# Mutating a nanobody against a MerR-type protein

The target is an HTH merR-type domain-containing protein from Eubacteriales.

Target sequence: MNREEIILRYQLSEDLLDAYLALGFQENNREDLELWMTLKQIGFDQNEMKTYMLLSKQAERTQGCRLKMLQKQRVKLLDEIHRGQACLDKVDYLKHMLQKERQLG

Starting nanobody: QVQLQESGGGLVQAGGSLRLSCAVSGSNPFFLFKDWYRQAPGKQRELVASLIVEDFEDYADSVKGRFTITRDNAKNTVYLQMNSLKPEDTAVYYCHAVQFDPENGGKSTEYWGQGTQVTVSS

The predicted pose of the binder on its target:
């Protein structure tokens, strides 16, 4: 794949692709590119993405570190889900109150 | 070029303490690992403590609870605090660092210090 094909296929910004390449990863390695984009999608910042990719190349010694990074992100995502659920409850309450007002009119 | 220099070794009685230092000179690169190894006479060099990406500490079982790896980034120095020393801790202690090098086909570059002698007497 050339540069333009990678940008379109993975919906990468040029800045993200340049950061990936600056670490020495290859444009033609689909597994590494997919991991890079997955880390972005789960909400890692660019420094966290770079660290995780470098650790992945020393897989035997870094499982603990990588698991710790993912567990921290998992907790953050669960908190966001719970906040979203709380907001949905408030929306549903307001919708219910509005429906009651219309029935009286 | 990166160079590692150990200091702080010496003779100490069993139950005593020492702190080893590893000064890192040269450019200020990012290291994946900063480690302490040791080698006793007639034995293979063994990993004692590791600091992974500045955050994750790992220790050999034989030193867990007695040794602590720390860092001072302002001085580019890694320390090994050794407490409750035993005669079996007698060895040459080596500083070791691993840097990811994308320019070398994605291979890691390893750096070793010259070693510092620790002798623990009964």
């Amino acid at each position: 794949m050339n540069r333009e094909e990678i940008i379109l296929r993975y919906q990468l910004s040029e800045d993200l692709l340049d950061a990936y390449l600056a670490l020495g990863f290859q444009e033609n390695n689909r597994e590494d590119l997919e991991l890079w984009m997955t880390l972005k999608q789960i909400g890692f910042d660019q420094n966290e993405m770079k660290t995780y990719m470098l650790l992945s190349k020393q897989a035997e010694r870094t499982q603990g570190c990588r698991l710790k990074m993912l567990q921290k992100q998992r907790v953050k995502l669960l908190d966001e889900i719970h906040r979203g659920q709380a907001c949905l409850d408030k929306v549903d309450y307001l919708k219910h109150m509005l429906q009651k007002e219309r029935q009286l009119g | 070029q990166v160079q590692l220099q150990e200091s702080g070794g010496g003779l100490v009685q069993a139950g005593g303490s020492l702190r080893l230092s590893c000064a890192v000179s040269g450019s200020n690169p990012f290291f994946l690992f900063k480690d302490w190894y040791r080698q006793a006479p007639g034995k293979q060099r063994e990993l004692v403590a590791s600091l992974i990406v500045e955050d994750f500490e790992d220790y050999a079982d034989s030193v867990k609870g007695r040794f602590t790896i720390t860092r001072d980034n302002a001085k580019n120095t890694v320390y090994l605090q050794m407490n409750s020393l035993k005669p079996e801790d007698t060895a040459v202690y080596y500083c070791h660092a691993v840097q990811f090098d994308p320019e070398n086909g994605g291979k890691s570059t390893e750096y070793w210090g010259q070693g510092t002698q620790v002798t623990v007497s009964s």

All structures and binding changes here are predicted rather than measured.

1. With the starting nanobody as the template, what do L32T and V53L do? Computed binding goes down. Binder L32 rests on target L54, and binder V53 on target T51 and L55. Polar threonine may suit this greasy patch less well, but the variant cannot be placed reliably.

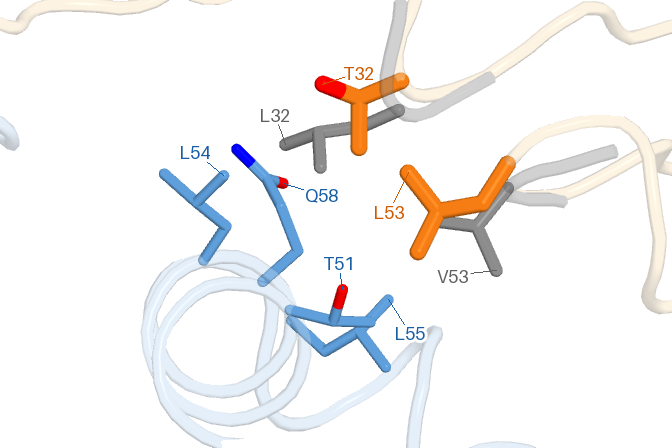
V53L and L32T near target T51, L54 and L55, with old side chains gray, new ones orange and target residues blue. Dashes in these pictures mark polar contacts in a single prediction; only those that persist from model to model count as bonds in the text.

2. How does the template respond to F33Y and I52P? The pair is predicted to be deleterious. Binder F33 lies against target Q58, R61 and T62, and binder I52 against target C65. A hydroxyl could crowd the first site, or proline distort CDR2, though the new geometry is uncertain.

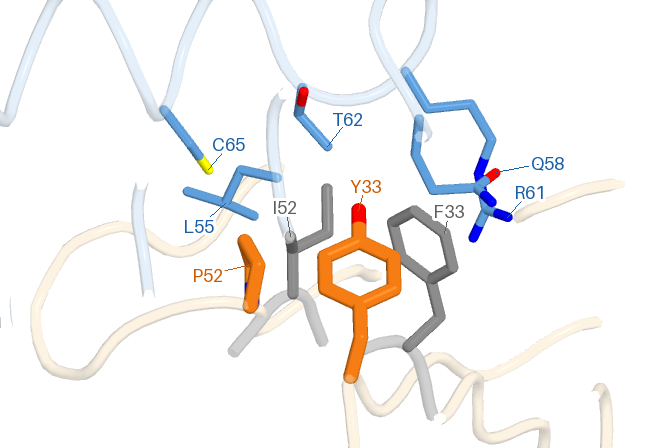
F33Y and I52P near target Q58, R61, T62 and C65.

3. What follows from F30Y, F100R and D101L? The calculation disfavors them. Of these binder positions, only F100 makes substantial contact, with target L23 and L54. Without a dependable model of the variant, no single mutation can be blamed.

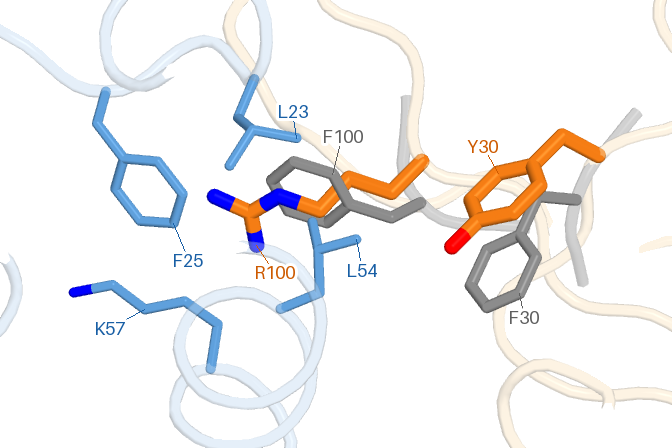
F100R and F30Y beside target L23, F25 and L54.

4. What about S50T, I52P, F100L and P102E? They are predicted to diminish binding. They alter a hydrogen-bond partner of target R61 and residues touching target C65, L23 and L54, leaving the binding mode unclear. I52P has now appeared in two disfavored variants, but never alone.

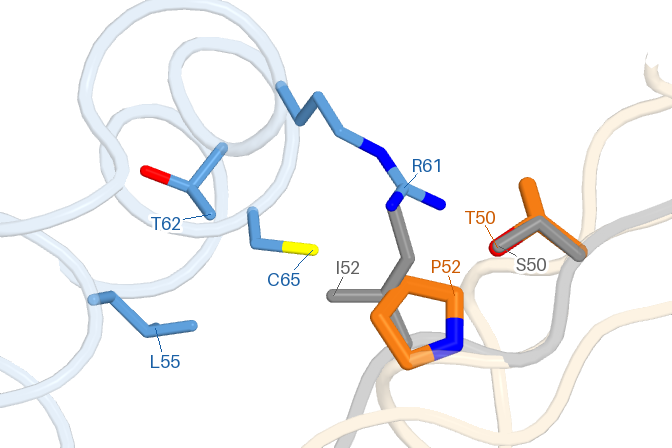
I52P and S50T, overlaid on the template's pose, near target R61 and C65.

5. How do V53L, D55L, F100R and S108Q fare? Computed binding goes up, and this variant becomes the template. Binder L53 touches target L54 and L55, while the binder's own L55 reaches target T51, where aspartate had no stable contact. Binder R100 still meets target L54 and hydrogen-bonds to the backbone of target L23; binder Q108 adds a hydrogen bond to target Q58. V53L and F100R both appeared in disfavored variants, so their companions evidently matter.

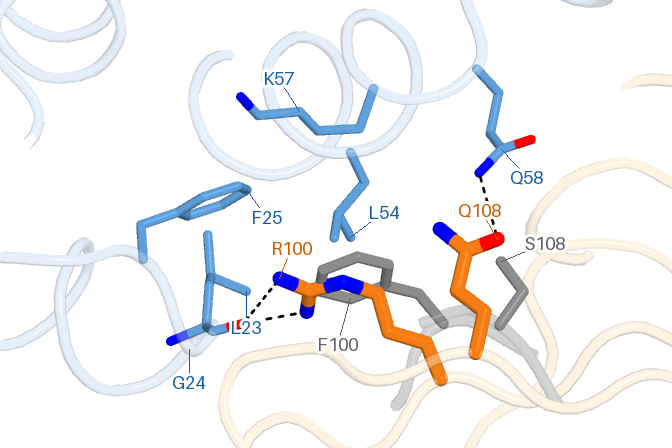
F100R and S108Q with target L23, L54 and Q58.

6. Does D58E change anything? It is predicted to be neutral, and the template stays. The longer glutamate grazes target G64 and C65, which aspartate did not engage, while binder L32 loses contact with target Q58.

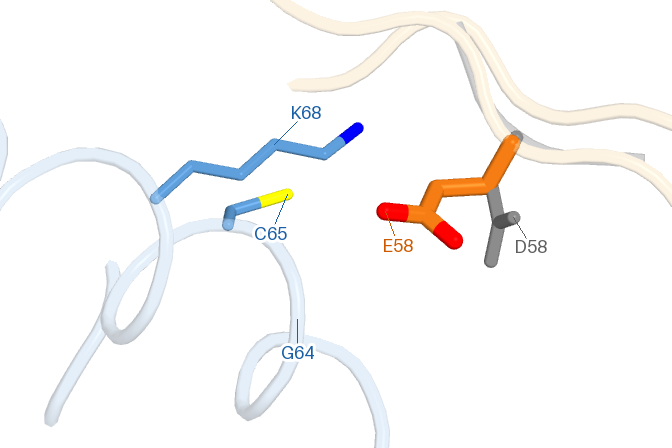
D58E near target G64, C65 and K68.

7. What is the effect of D35N, P102E and Q108S? They are strongly disfavored by the calculation. In the template, binder D35 forms a salt bridge with target R61, and the other two positions meet target L23 and Q58. No trustworthy arrangement emerges for the variant, but removing the charge opposite an arginine is a plausible cost.

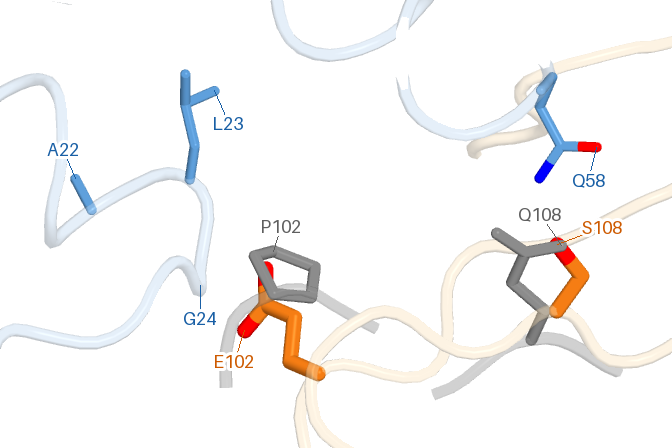
P102E and Q108S, superimposed on the template's pose, near target L23 and Q58.

8. And if D35N comes with F56M? Computed binding falls sharply. Besides the salt bridge, the binder gives up a ring lying on target C65 and M69, and its placement becomes uncertain. The recurrence of D35N suggests that the charge matters, without isolating it.

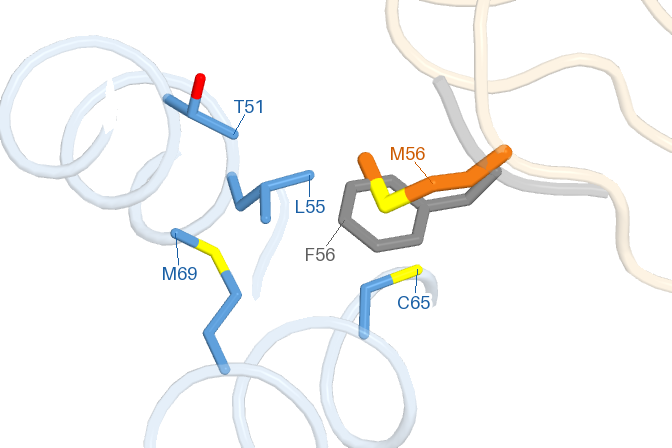
F56M, overlaid on the template's pose, near target C65 and M69.

9. What happens with F30I and V98L? They are predicted to boost binding, and both enter the template. Binder I30 keeps the contact with target L54, and binder L98 reaches target Q58, which the shorter valine did not. Binder R100 also gains target F25. The added packing may outweigh the loss of binder Q108's hydrogen bond.

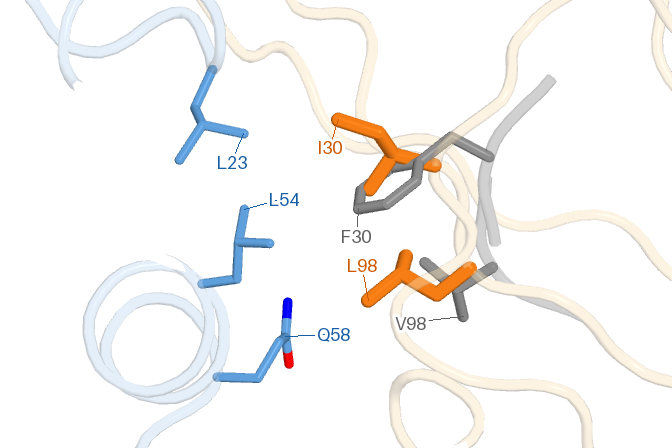
F30I and V98L with target L23, L54 and Q58.

10. How do L32R, F33D, H96W and G106Y compare with the template? They are predicted to be highly deleterious. Charges replace the hydrophobic groups on target L54 and around target T62, while bulky rings arrive near target R61 and G24. Burying charge or crowding could be responsible; the modelled complex is too uncertain to say.

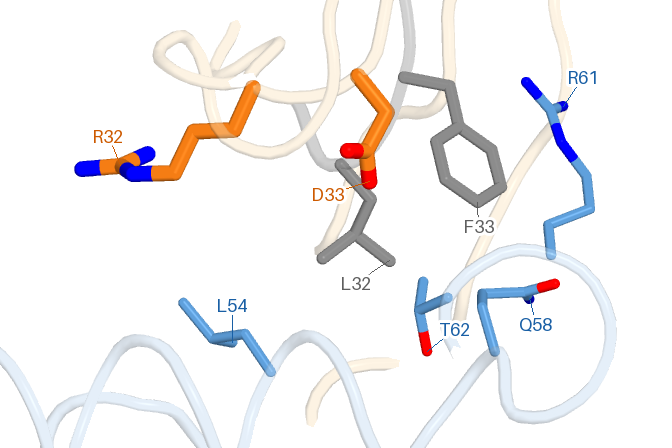
F33D and L32R, laid onto the template's pose, near target L54, Q58, R61 and T62.

11. What does P102L do alone? Computed binding drops. Both proline and leucine touch target L23, so the contacts do not explain it. Proline's rigidity may help shape CDR3.

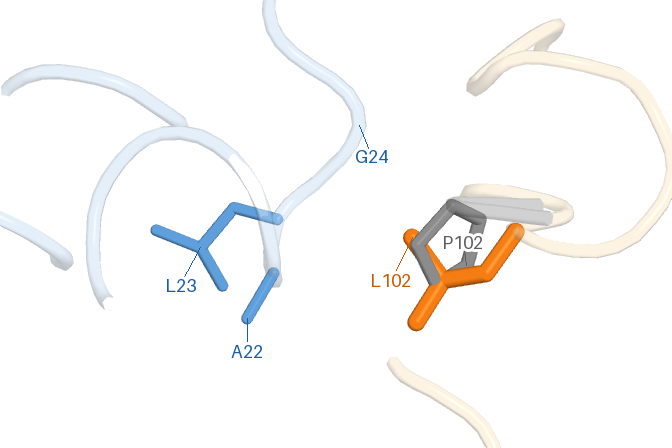
P102L beside target A22, L23 and G24.

12. What about F33L alone? It is predicted to diminish binding greatly. Leucine retains target Q58 and R61 but loses target T62, and binder L55 comes off target T51. Hydrophobicity alone seems insufficient: the broad phenyl ring probably spans a surface that leucine cannot.

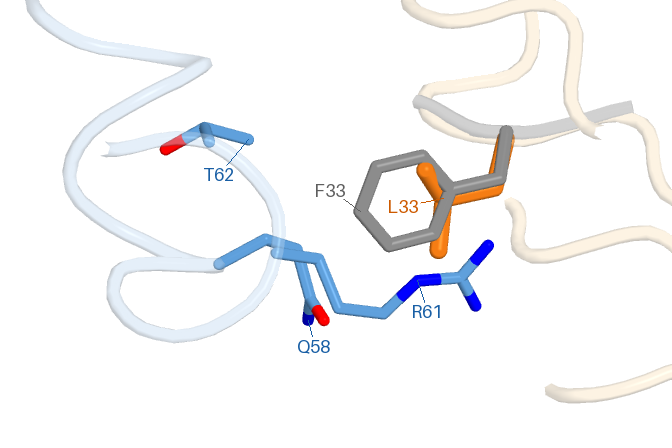
F33L with target Q58, R61 and T62.

13. What if F33L is joined by L53I, F56L and R100K? The calculation strongly disfavors the set and finds no reliable placement. F33L could account for this by itself, so little can be concluded about the others, including whether lysine can replace arginine against target L23 and F25.

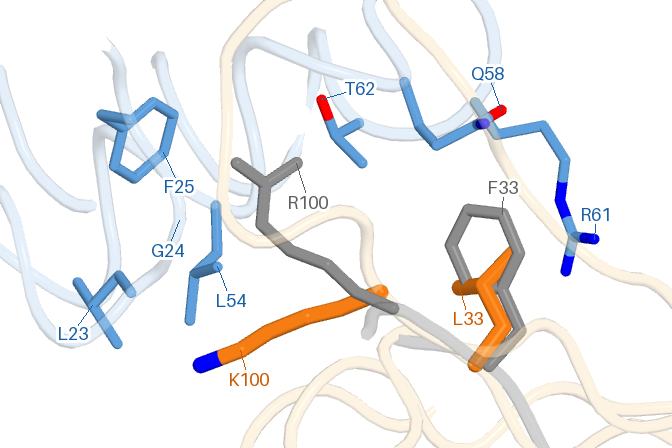
R100K and F33L, overlaid on the template's pose, near target L23, F25, R61 and T62.

14. How does S50A fare? Computed binding is about unchanged, and the template keeps serine. Alanine loses the hydrogen bond to target R61 and only brushes that residue. The bond appears dispensable, perhaps because binder D35 already pairs with the arginine.

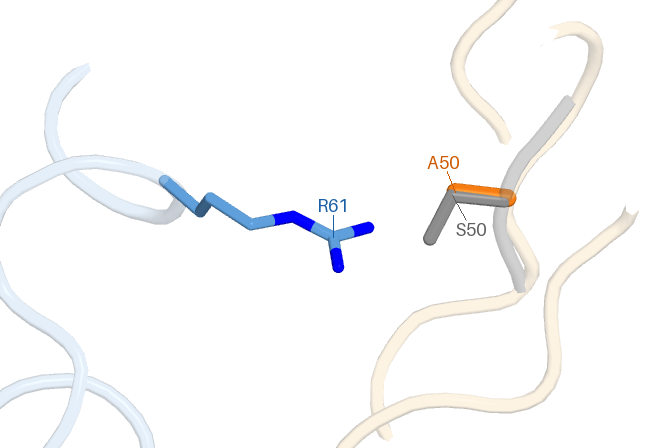
S50A beside target R61.

15. Does L32I make a difference? It is predicted to be beneficial and joins the template. Both isomers contact target L54, so the contacts offer no explanation. Branching nearer the backbone might improve the fit or steady CDR1.

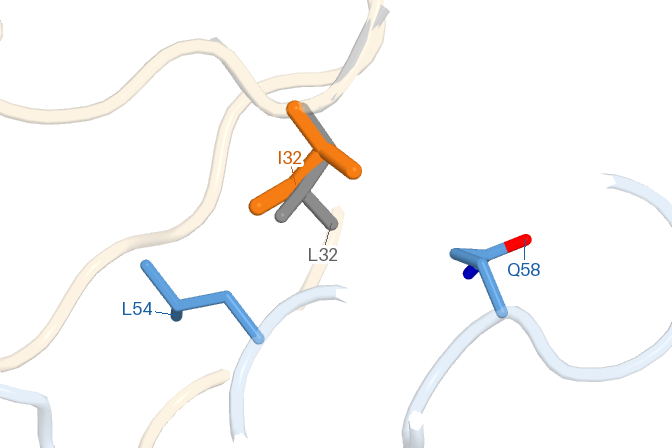
L32I near target L54 and Q58.

16. What comes of P29G, L53V and D58E? The calculation favors them, and all are carried forward. The restored binder V53 keeps target L55 but gives up target T51 and L54, and binder L55 and R100 also lose contacts. Binder E58 only skims target R61 and C65, and position 29 has no lasting contact before or after. These contacts do not explain the gain, though glycine might let CDR1 relax.

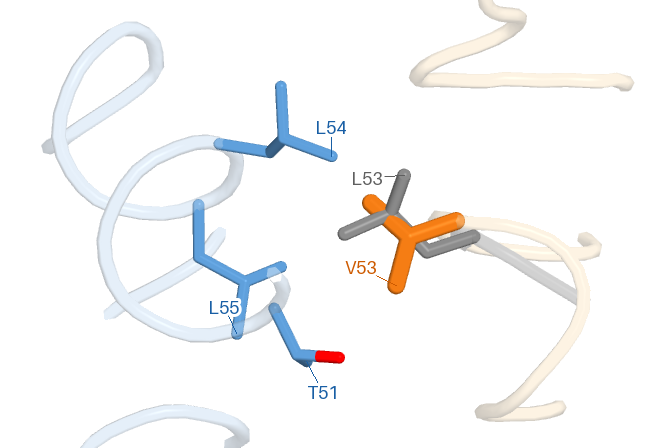
L53V with target T51, L54 and L55.

17. What results from F33A and F56Y? Computed binding goes down steeply. Alanine loses target Q58 and T62 and scarcely reaches target R61. Tyrosine keeps target C65 but loses target M69, and binder I52 separates from target C65. Given the F33L result, the missing ring is a likely contributor.

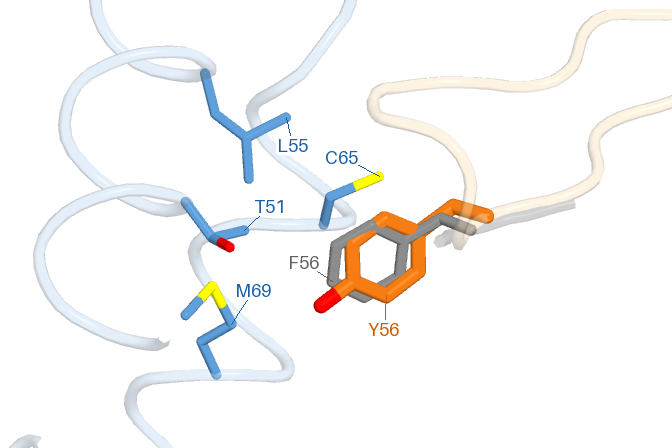
F56Y near target C65 and M69.

18. How does the template take I32G, R100Q and P102I? They are predicted to be severely deleterious. Glycine removes the side chain on target L54, while the other mutations replace the residues engaging target L23 and F25. Lost packing and altered loop shapes are possible causes, but the variant's position is unresolved.

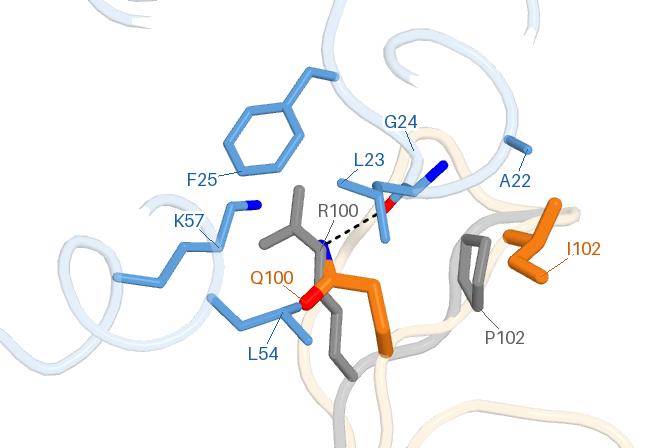
R100Q and P102I near target L23, G24 and F25.

The best design is variant 16, with predicted binding far above that of the starting nanobody. It carries P29G, F30I, L32I, D55L, D58E, V98L, F100R and S108Q.

Final nanobody: QVQLQESGGGLVQAGGSLRLSCAVSGSNGIFIFKDWYRQAPGKQRELVASLIVELFEEYADSVKGRFTITRDNAKNTVYLQMNSLKPEDTAVYYCHALQRDPENGGKQTEYWGQGTQVTVSS

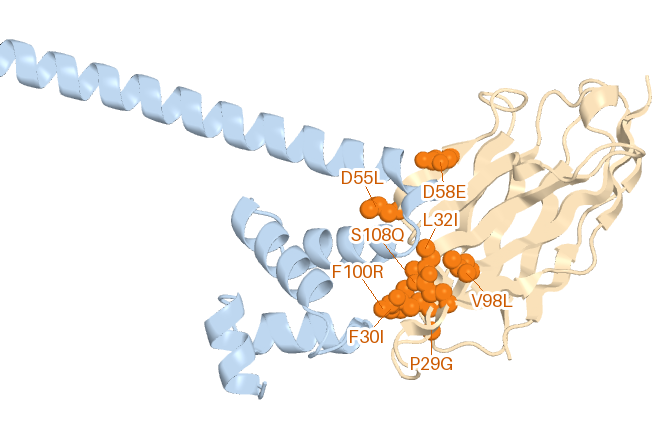
The final complex, with the target pale blue, the binder pale orange and side chains that differ from the start as orange spheres.

The predictions favor a largely hydrophobic binding face with a few polar anchors. Binder F33 covers target Q58, R61 and T62, while an acidic D35 on the binder pairs with target R61. Isoleucines at binder positions 30 and 32 suit target L54, and binder I52, V53 and F56 supply nonpolar cover for target L55, C65 and M69. In CDR3, L98 reaches target Q58, R100 donates a hydrogen bond to the target L23 backbone, and P102 rests on that same leucine.

Single mutations support phenylalanine at 33, isoleucine at 32 and proline at 102, each over leucine, and suggest that the hydroxyl at 50 is optional. The other preferences rest on contacts and combined mutations. The calculations argue most clearly against shrinking binder F33 and, more tentatively, against neutralizing binder D35, placing proline at 52, or putting polar, charged or tiny residues at 32.